Reading a nanobody interface with a cupin protein

The starting design is a nanobody of 119 residues, modelled against a cupin domain-containing protein from Bacillaceae. All structures and outcomes here come from computation, not from an assay.

Starting design: QVQLQESGGGLVQSGGSLRLSCAASRNDYSVLWMGWYRQAPGNQRELVASILSNGITYYVDSVKGRFTISRDIAENTVYLQMNSLNPEDTAVYYCKGLYNRPSRSRQYWGKGTQVTVSS

Target: MTIKKAEESQTFNDARFTKNILFKEEGTTAFILNFLPGQTLPPHPHPGAHVYLFVMEGSGICTIDNEKHDISAKDVIHCEDKQILSVENNGHAPLSIYVVLAKKS

Computed backbone of the complex, before any changes:
């Protein structure tokens, strides 16, 4: 059993979003994405993996296959492996998202 | 360790002005983002104004034209100039700072300062 304090991985950079890995196991990676206002995660798929997102703090826009969804703290999102995912902090406060990538067998 | 200390709150008549300050206990870390929040009794804490490291500012609609956020980079101090205050501005005001720190949590909250606007 391993316990980590998620806030210690809420680090930010004024040039681009950050990705901080918390756990990396066979078939599964868990990490935190952190965005200052105006920062984005570019559109991309996750071939062969389910993507689970939990908004820890802040708000933004999550786009899945060109459909925009407002997201805020406590929202839980699932993205299929072939769907195109992007994230934007279009707000005015920091945004942090906990993400799990779960590979399909 | 960074500690944030707000000052400048108090009781003021409607139409009056206050200037809030939020000073960091250290100034050897760079500021990435600073924000002022407020919380009235029974309400959720709301972002009122913020400033990015590049100087871009934000204001919630209810305070635009009345409040001004600014900072002294050398002293790691952020200010909130509050003009034309009205009773709806009554709240505890908190500052929040994001700092470039290598080893620990990089988000810090002040302890809050009460602003009370009487009619």
């Amino acid at each position: 059993m391993t316990i980590k304090k998620a806030e210690e991985s809420q680090t930010f950079n004024d040039a681009r979003f950050t990705k901080n890995i918390l756990f990396k196991e066979e078939g599964t990676t868990a990490f935190i994405l952190n965005f200052l206002p105006g920062q984005t995660l570019p559109p991309h798929p996750h071939p062969g993996a389910h993507v689970y997102l939990f908004v820890m703090e802040g708000s933004g826009i999550c786009t899945i296959d060109n459909e925009k969804h407002d997201i805020s703290a406590k929202d839980v999102i699932h993205c299929e492996d072939k769907q195109i995912l992007s994230v934007e902090n279009n707000g005015h406060a920091p945004l942090s998202i906990y993400v799990v990538l779960a590979k399909k067998s | 360790q960074v500690q944030l200390q707000e000052s400048g709150g108090g009781l003021v008549q409607s139409g009056g002005s206050l200037r809030l300050s939020c000073a960091a206990s250290r100034n050897d870390y760079s500021v990435l983002w600073m924000g002022w929040y407020r919380q009235a009794p029974g309400n959720q804490r709301e972002l009122v104004a913020s400033i990015l490291s590049n100087g871009i500012t934000y204001y919630v609609d209810s305070v635009k034209g009345r409040f001004t956020i600014s900072r002294d980079i050398a002293e790691n101090t952020v200010y909130l100039q509050m003009n034309s205050l009205n009773p709806e501005d009554t709240a505890v005001y908190y500052c929040k700072g994001l700092y470039n720190r290598p080893s620990r949590s990089r988000q810090y909250w002040g302890k809050g300062t009460q602003v009370t606007v009487s009619s």

Numbering runs sequentially along each chain, with no antibody scheme. In the binder's CDR1, L32 rests on target F12 and D14, while W33 lies against P37, A93 and P94 and hydrogen-bonds to the backbone of H92. Target H92 also meets framework L47 and, from CDR2, Y58 and S50, the latter bonding to its backbone. Binder L52 touches target P37. In CDR3, K96 forms a salt bridge with target E57, L98 sits against F12 and P94, and R106 leans on T11. This design is the first running best.

Round 1. Could you tell me whether Y to L at position 58, with L to F at position 98, improves the binder's predicted affinity?

Prediction: No, it drops sharply, and the pair is discarded. L58 keeps target H92 and adds P37, while F98 meets F12 and P94 as leucine does. Binder L47 also reaches target A93, and binder Y59 gains a backbone hydrogen bond to H92. These added contacts do not explain the loss.

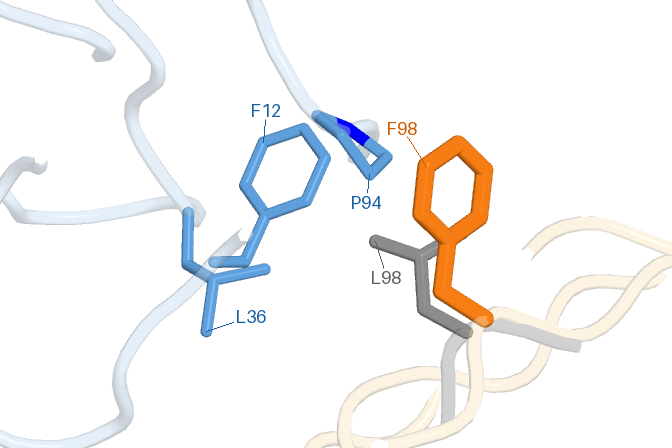
L to F at position 98, with the old side chain gray, the new one orange, and target F12, L36 and P94 blue. The close-ups each come from a single predicted structure, whose polar contacts are dashed; the text counts only contacts that most of the models share.

Round 2. Could you say whether S to R at position 103 is a favourable change for modelled binding?

Prediction: Neutral, so serine stays. Neither side chain at this CDR3 position makes lasting contact with the target, so the added positive charge probably finds no partner.

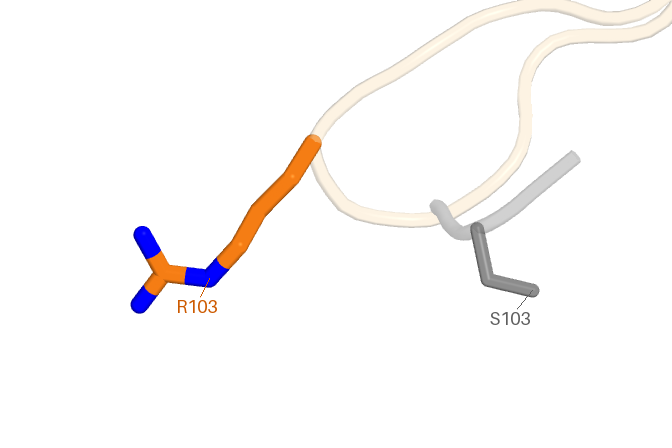
S to R at position 103, with the old binder laid onto the new pose and no target residue close enough to draw.

Round 3. Would the variant with S to T at position 53 be expected to bind better or worse than the running best?

Prediction: About the same, and it is not kept. Both residues only graze target D14 from CDR2. Threonine retains the hydroxyl and adds a methyl group that apparently has little to do.

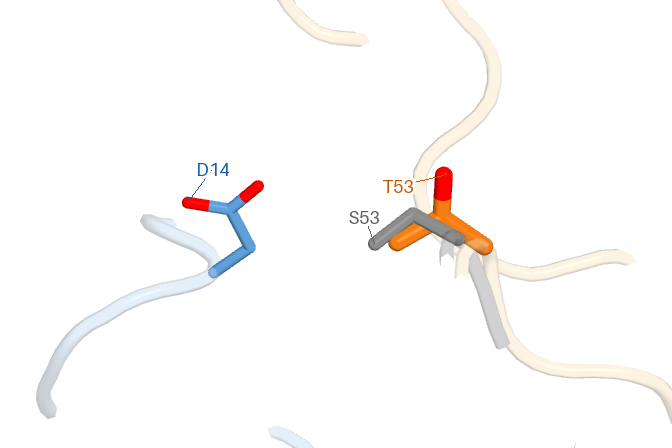
S to T at position 53, beside target D14.

Round 4. Does L to F at both positions 32 and 52 improve computed affinity?

Prediction: No, it falls steeply, and both leucines stay. Binder L32 normally meets target F12 and D14, and L52 meets P37, but the variant cannot be placed reliably on the target. The larger, rigid rings may fit poorly at either site or both.

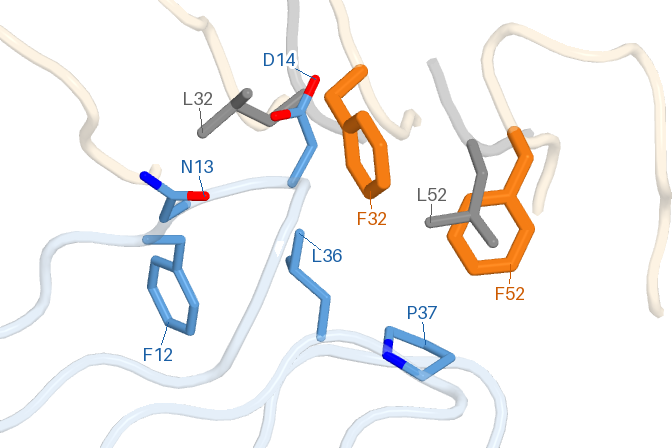
L to F at positions 32 and 52, with target F12, N13, D14, L36 and P37.

Round 5. Is L to I at position 98, with Q to H at position 107, favourable for predicted binding?

Prediction: Neither favourable nor harmful, and the running best stands. I98 preserves the contacts with target F12 and P94, suggesting that this nonpolar patch accepts either aliphatic shape. H107 brushes target Q10 and E57 as glutamine does, and now E7 too. Binder L32 picks up target N13, with no evident benefit.

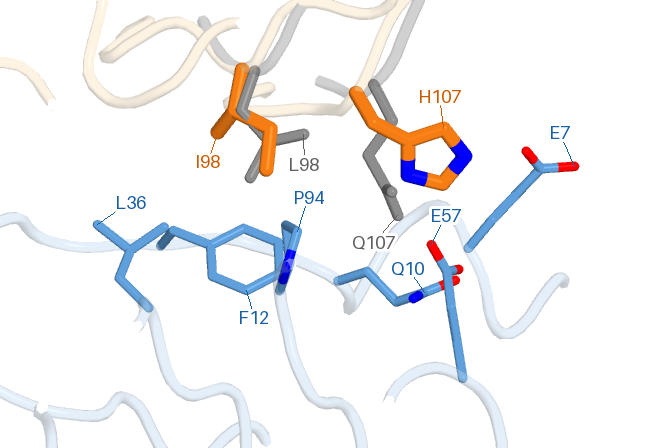
L to I at position 98 and Q to H at position 107, with target E7, Q10, F12, L36, E57 and P94.

Round 6. Would L to H at position 32, with S to H at position 50, make modelled binding better or worse?

Prediction: Far worse, so neither is adopted. No dependable pose emerges to show what becomes of L32's contacts with target F12 and D14, or S50's bond to the H92 backbone. Histidine adds polarity at the first site and bulk at the second, and either could be responsible.

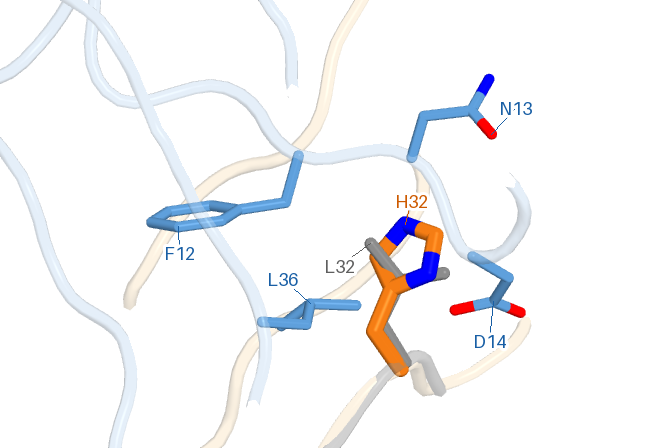
L to H at position 32, with target F12, N13, D14 and L36.

Round 7. Can you tell whether W to F at position 33, with S to D at position 105, raises predicted affinity?

Prediction: No, it drops a long way, and the pair is set aside. The variant's placement is uncertain. Phenylalanine offers less surface than tryptophan for target P37, A93 and P94, and lacks a ring NH that could bond to the H92 backbone. Aspartate brings negative charge where serine skims target E7. The two possible costs cannot be separated here.

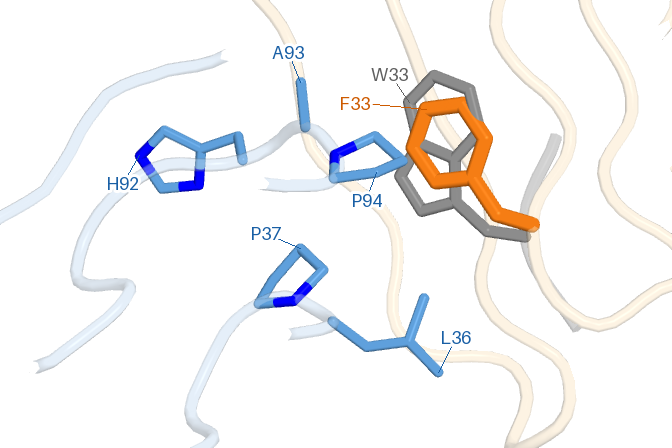
W to F at position 33, with target L36, P37, H92, A93 and P94.

Round 8. Would you call Y to T at position 58 favourable for computed binding?

Prediction: Neutral, so the running best is unchanged. Threonine still lies against target H92 and adds a hydrogen bond to it. A small polar side chain seems able to stand in for the aromatic ring.

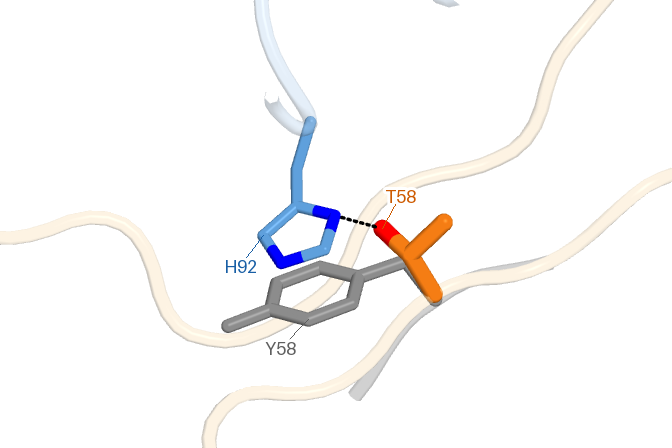
Y to T at position 58, beside target H92.

Round 9. Is the variant with S to L at position 53 expected to bind better or worse than the running best?

Prediction: Neither, and serine remains. Leucine turns a glancing touch on target D14 into real packing, but a hydrocarbon offers a carboxylate little, which may be why the closer contact earns nothing.

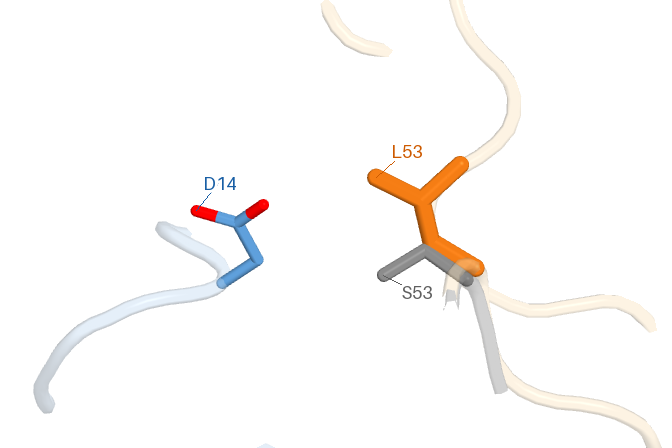
S to L at position 53, beside target D14.

Round 10. Does S to E at position 53, with R to T at position 106, improve modelled affinity?

Prediction: No, it holds steady, and neither is kept. E53 puts a negative charge near target D14. T106 keeps the contact with target T11 and hydrogen-bonds to the backbone of Q10, while binder Q107 also bonds to Q10. Repulsion and new bonds may cancel, or both may matter little.

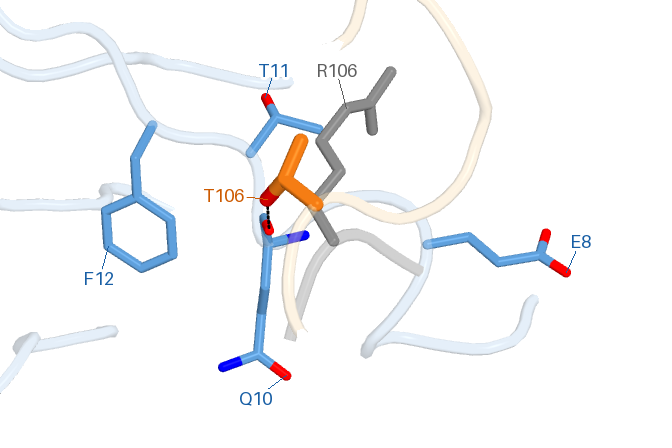
R to T at position 106, with target E8, Q10, T11 and F12.

Round 11. Could you say whether Y to L at position 58, with R to Y at position 106, is favourable for predicted binding?

Prediction: Yes, favourable, and this becomes the running best. L58 touches target P37 as well as H92, and binder Y59 gains its backbone hydrogen bond to H92. Y106 has no stable contact, and binder S105 takes over the packing against target T11. Neither mutation can claim the gain alone. Round 1 shares L58, however, so the contrast suggests that F98 is harmful there, that Y106 helps here, or both.

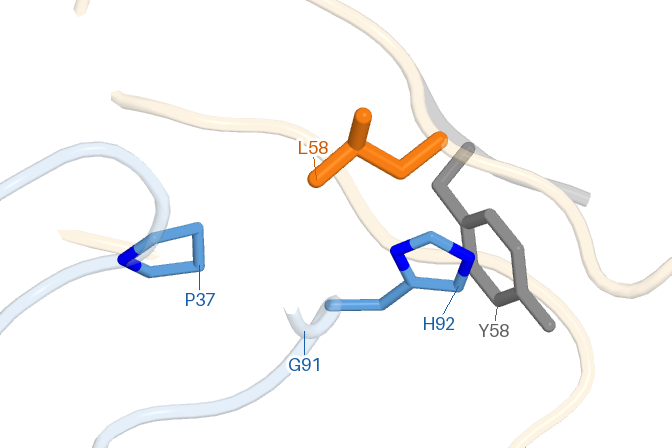
Y to L at position 58, with target P37, G91 and H92.

Round 12. Would L to G at position 58 give better or worse computed binding than the running best?

Prediction: Better, and glycine is carried forward alongside Y106. Leucine's packing on target P37 and H92 dwindles to a faint touch on H92, while binder S50 now packs against that histidine. Removing the side chain may let H92 settle closer to S50, or give the binder's backbone useful freedom. A side chain that touches the target is not necessarily helping.

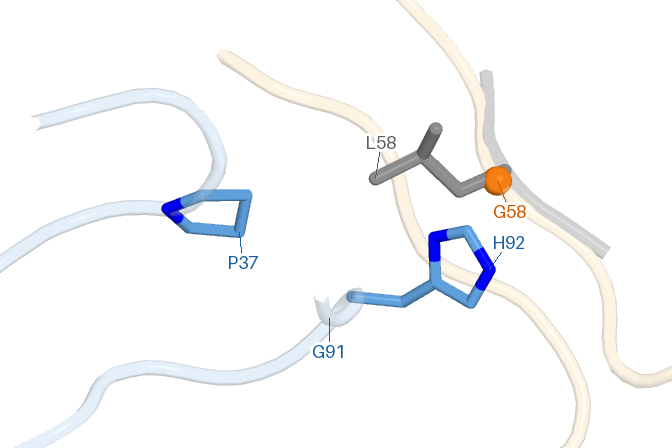
L to G at position 58, with target P37, G91 and H92.

Round 13. Could you tell me whether D to T at position 28, with P to G at position 102, improves predicted affinity?

Prediction: Yes, it improves, and both join the running best. Neither position holds a contact with the target before or after, so the contacts offer no explanation. Removing a charge from CDR1 or a rigid proline from CDR3 might act indirectly through loop shape.

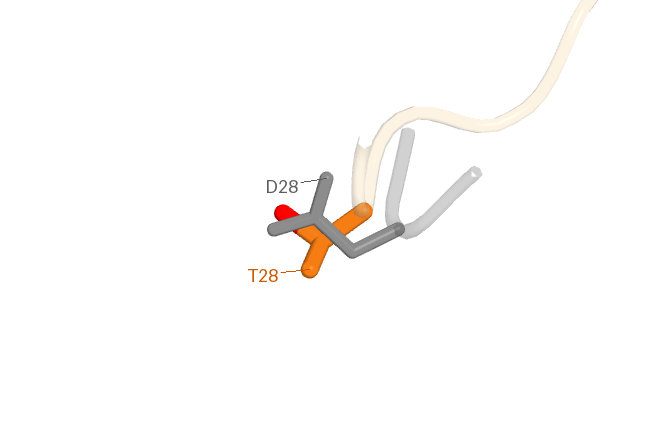
D to T at position 28, with no target residue close enough to draw.

Round 14. Is L to I at position 52, with S to Y at position 105, a favourable change for modelled binding?

Prediction: No, strongly unfavourable, and both are dropped. In the running best, L52 lies against target L36 and P37, and isoleucine loses both. S105 packs against target T11 and bonds to the F12 backbone, whereas Y105 packs against F12 and bonds to it backbone to backbone. Target F12 also loses its contact with binder L32 and its backbone hydrogen bond with binder N100. Isoleucine's earlier branching, tyrosine's bulk, or both may disturb the fit.

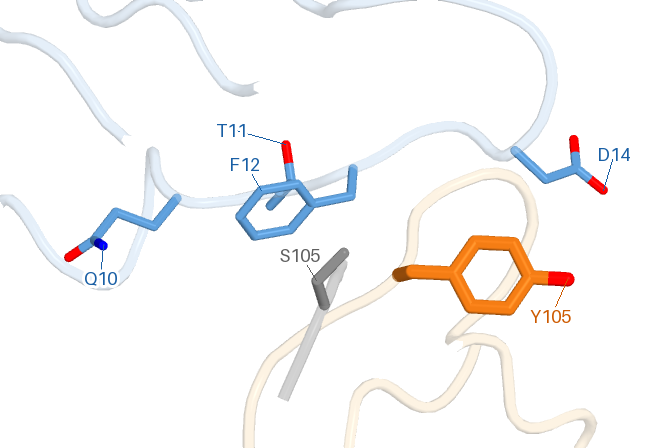
S to Y at position 105, with target Q10, T11, F12 and D14.

Round 15. Would the variant with S to D at position 105 alone be expected to bind better or worse than the running best?

Prediction: Much worse, so serine stays. Aspartate keeps the contact with target T11 and the bond to the F12 backbone, but binder N100 loses its own bond to that backbone. A carboxylate is costly to bury and cannot donate a hydrogen bond as a hydroxyl can, so it may unsettle this part of CDR3.

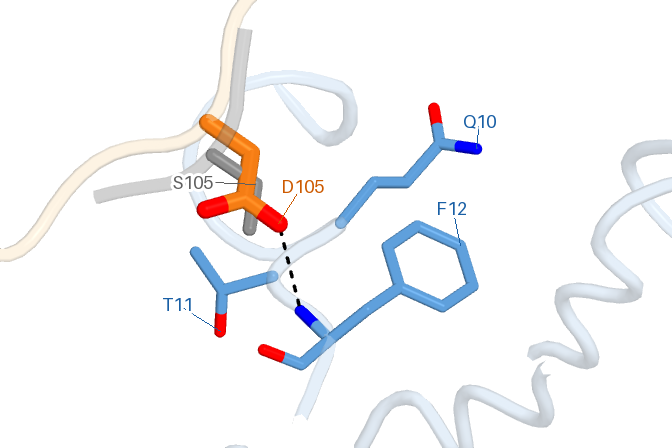
S to D at position 105, with target Q10, T11 and F12.

Round 16. Does L to A at position 52, with R to D at position 104, improve computed affinity?

Prediction: No, it drops heavily, and the running best stands. Alanine no longer reaches target L36 and P37, and D104 loses arginine's light touch on target E8 and T11. Binder S50's packing and Y59's bond to target H92 disappear, as does N100's bond to F12. New contacts from binder L32 to target D14 and from Q107 to the Q10 backbone do not compensate. Lost nonpolar packing would fit round 14 too, though the charge reversal near E8 may contribute.

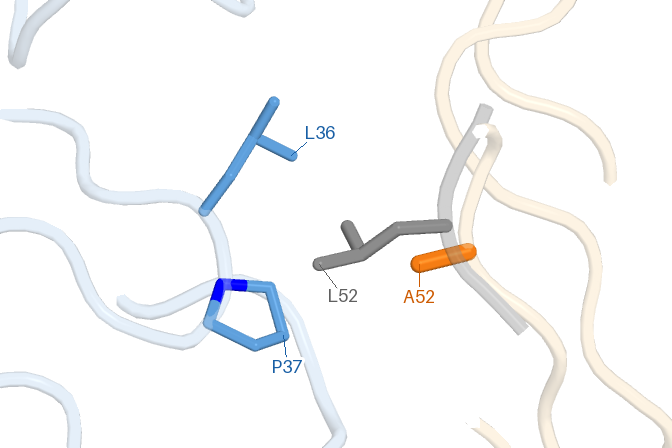
L to A at position 52, with target L36 and P37.

The overall best is the design from round 13, which has a confidently modelled interface and is predicted to bind far better than the start. It carries D to T at position 28, Y to G at position 58, P to G at position 102 and R to Y at position 106.

Final design: QVQLQESGGGLVQSGGSLRLSCAASRNTYSVLWMGWYRQAPGNQRELVASILSNGITGYVDSVKGRFTISRDIAENTVYLQMNSLNPEDTAVYYCKGLYNRGSRSYQYWGKGTQVTVSS

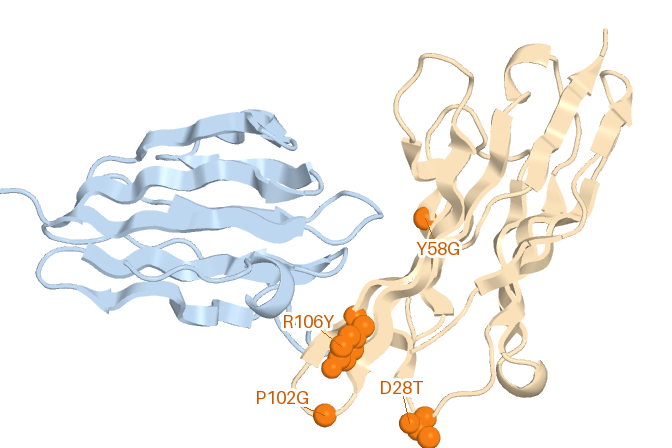
The whole final complex, with the target pale blue, the binder pale orange, and side chains that differ from the start as orange spheres.

The predictions favour a binder that covers the nonpolar side chains of the target's loops and hydrogen-bonds to their backbone. Around target H92, that means a broad tryptophan at binder position 33, which also covers P37, A93 and P94, supported by L47, a small hydroxyl at 50 and the backbone of Y59. Glycine is preferred to leucine at 58. Leucine at 52 covers target L36 and P37. Around target T11 and F12, the favoured set is leucine at 32, leucine or isoleucine at 98, and the uncharged, polar N100 and S105 bonding to the F12 backbone.

Binder T28, G102 and Y106 accompany predicted gains without steady contacts, though none is tested alone, and the mutations tried at 53, 103 and 107 make little difference. The clearest thing to avoid is aspartate at 105. The predictions also disfavour phenylalanine or histidine at 32, phenylalanine at 33 or 98, histidine at 50, phenylalanine, isoleucine or alanine at 52, aspartate at 104 and tyrosine at 105, with the caution that each is seen only as half of a pair.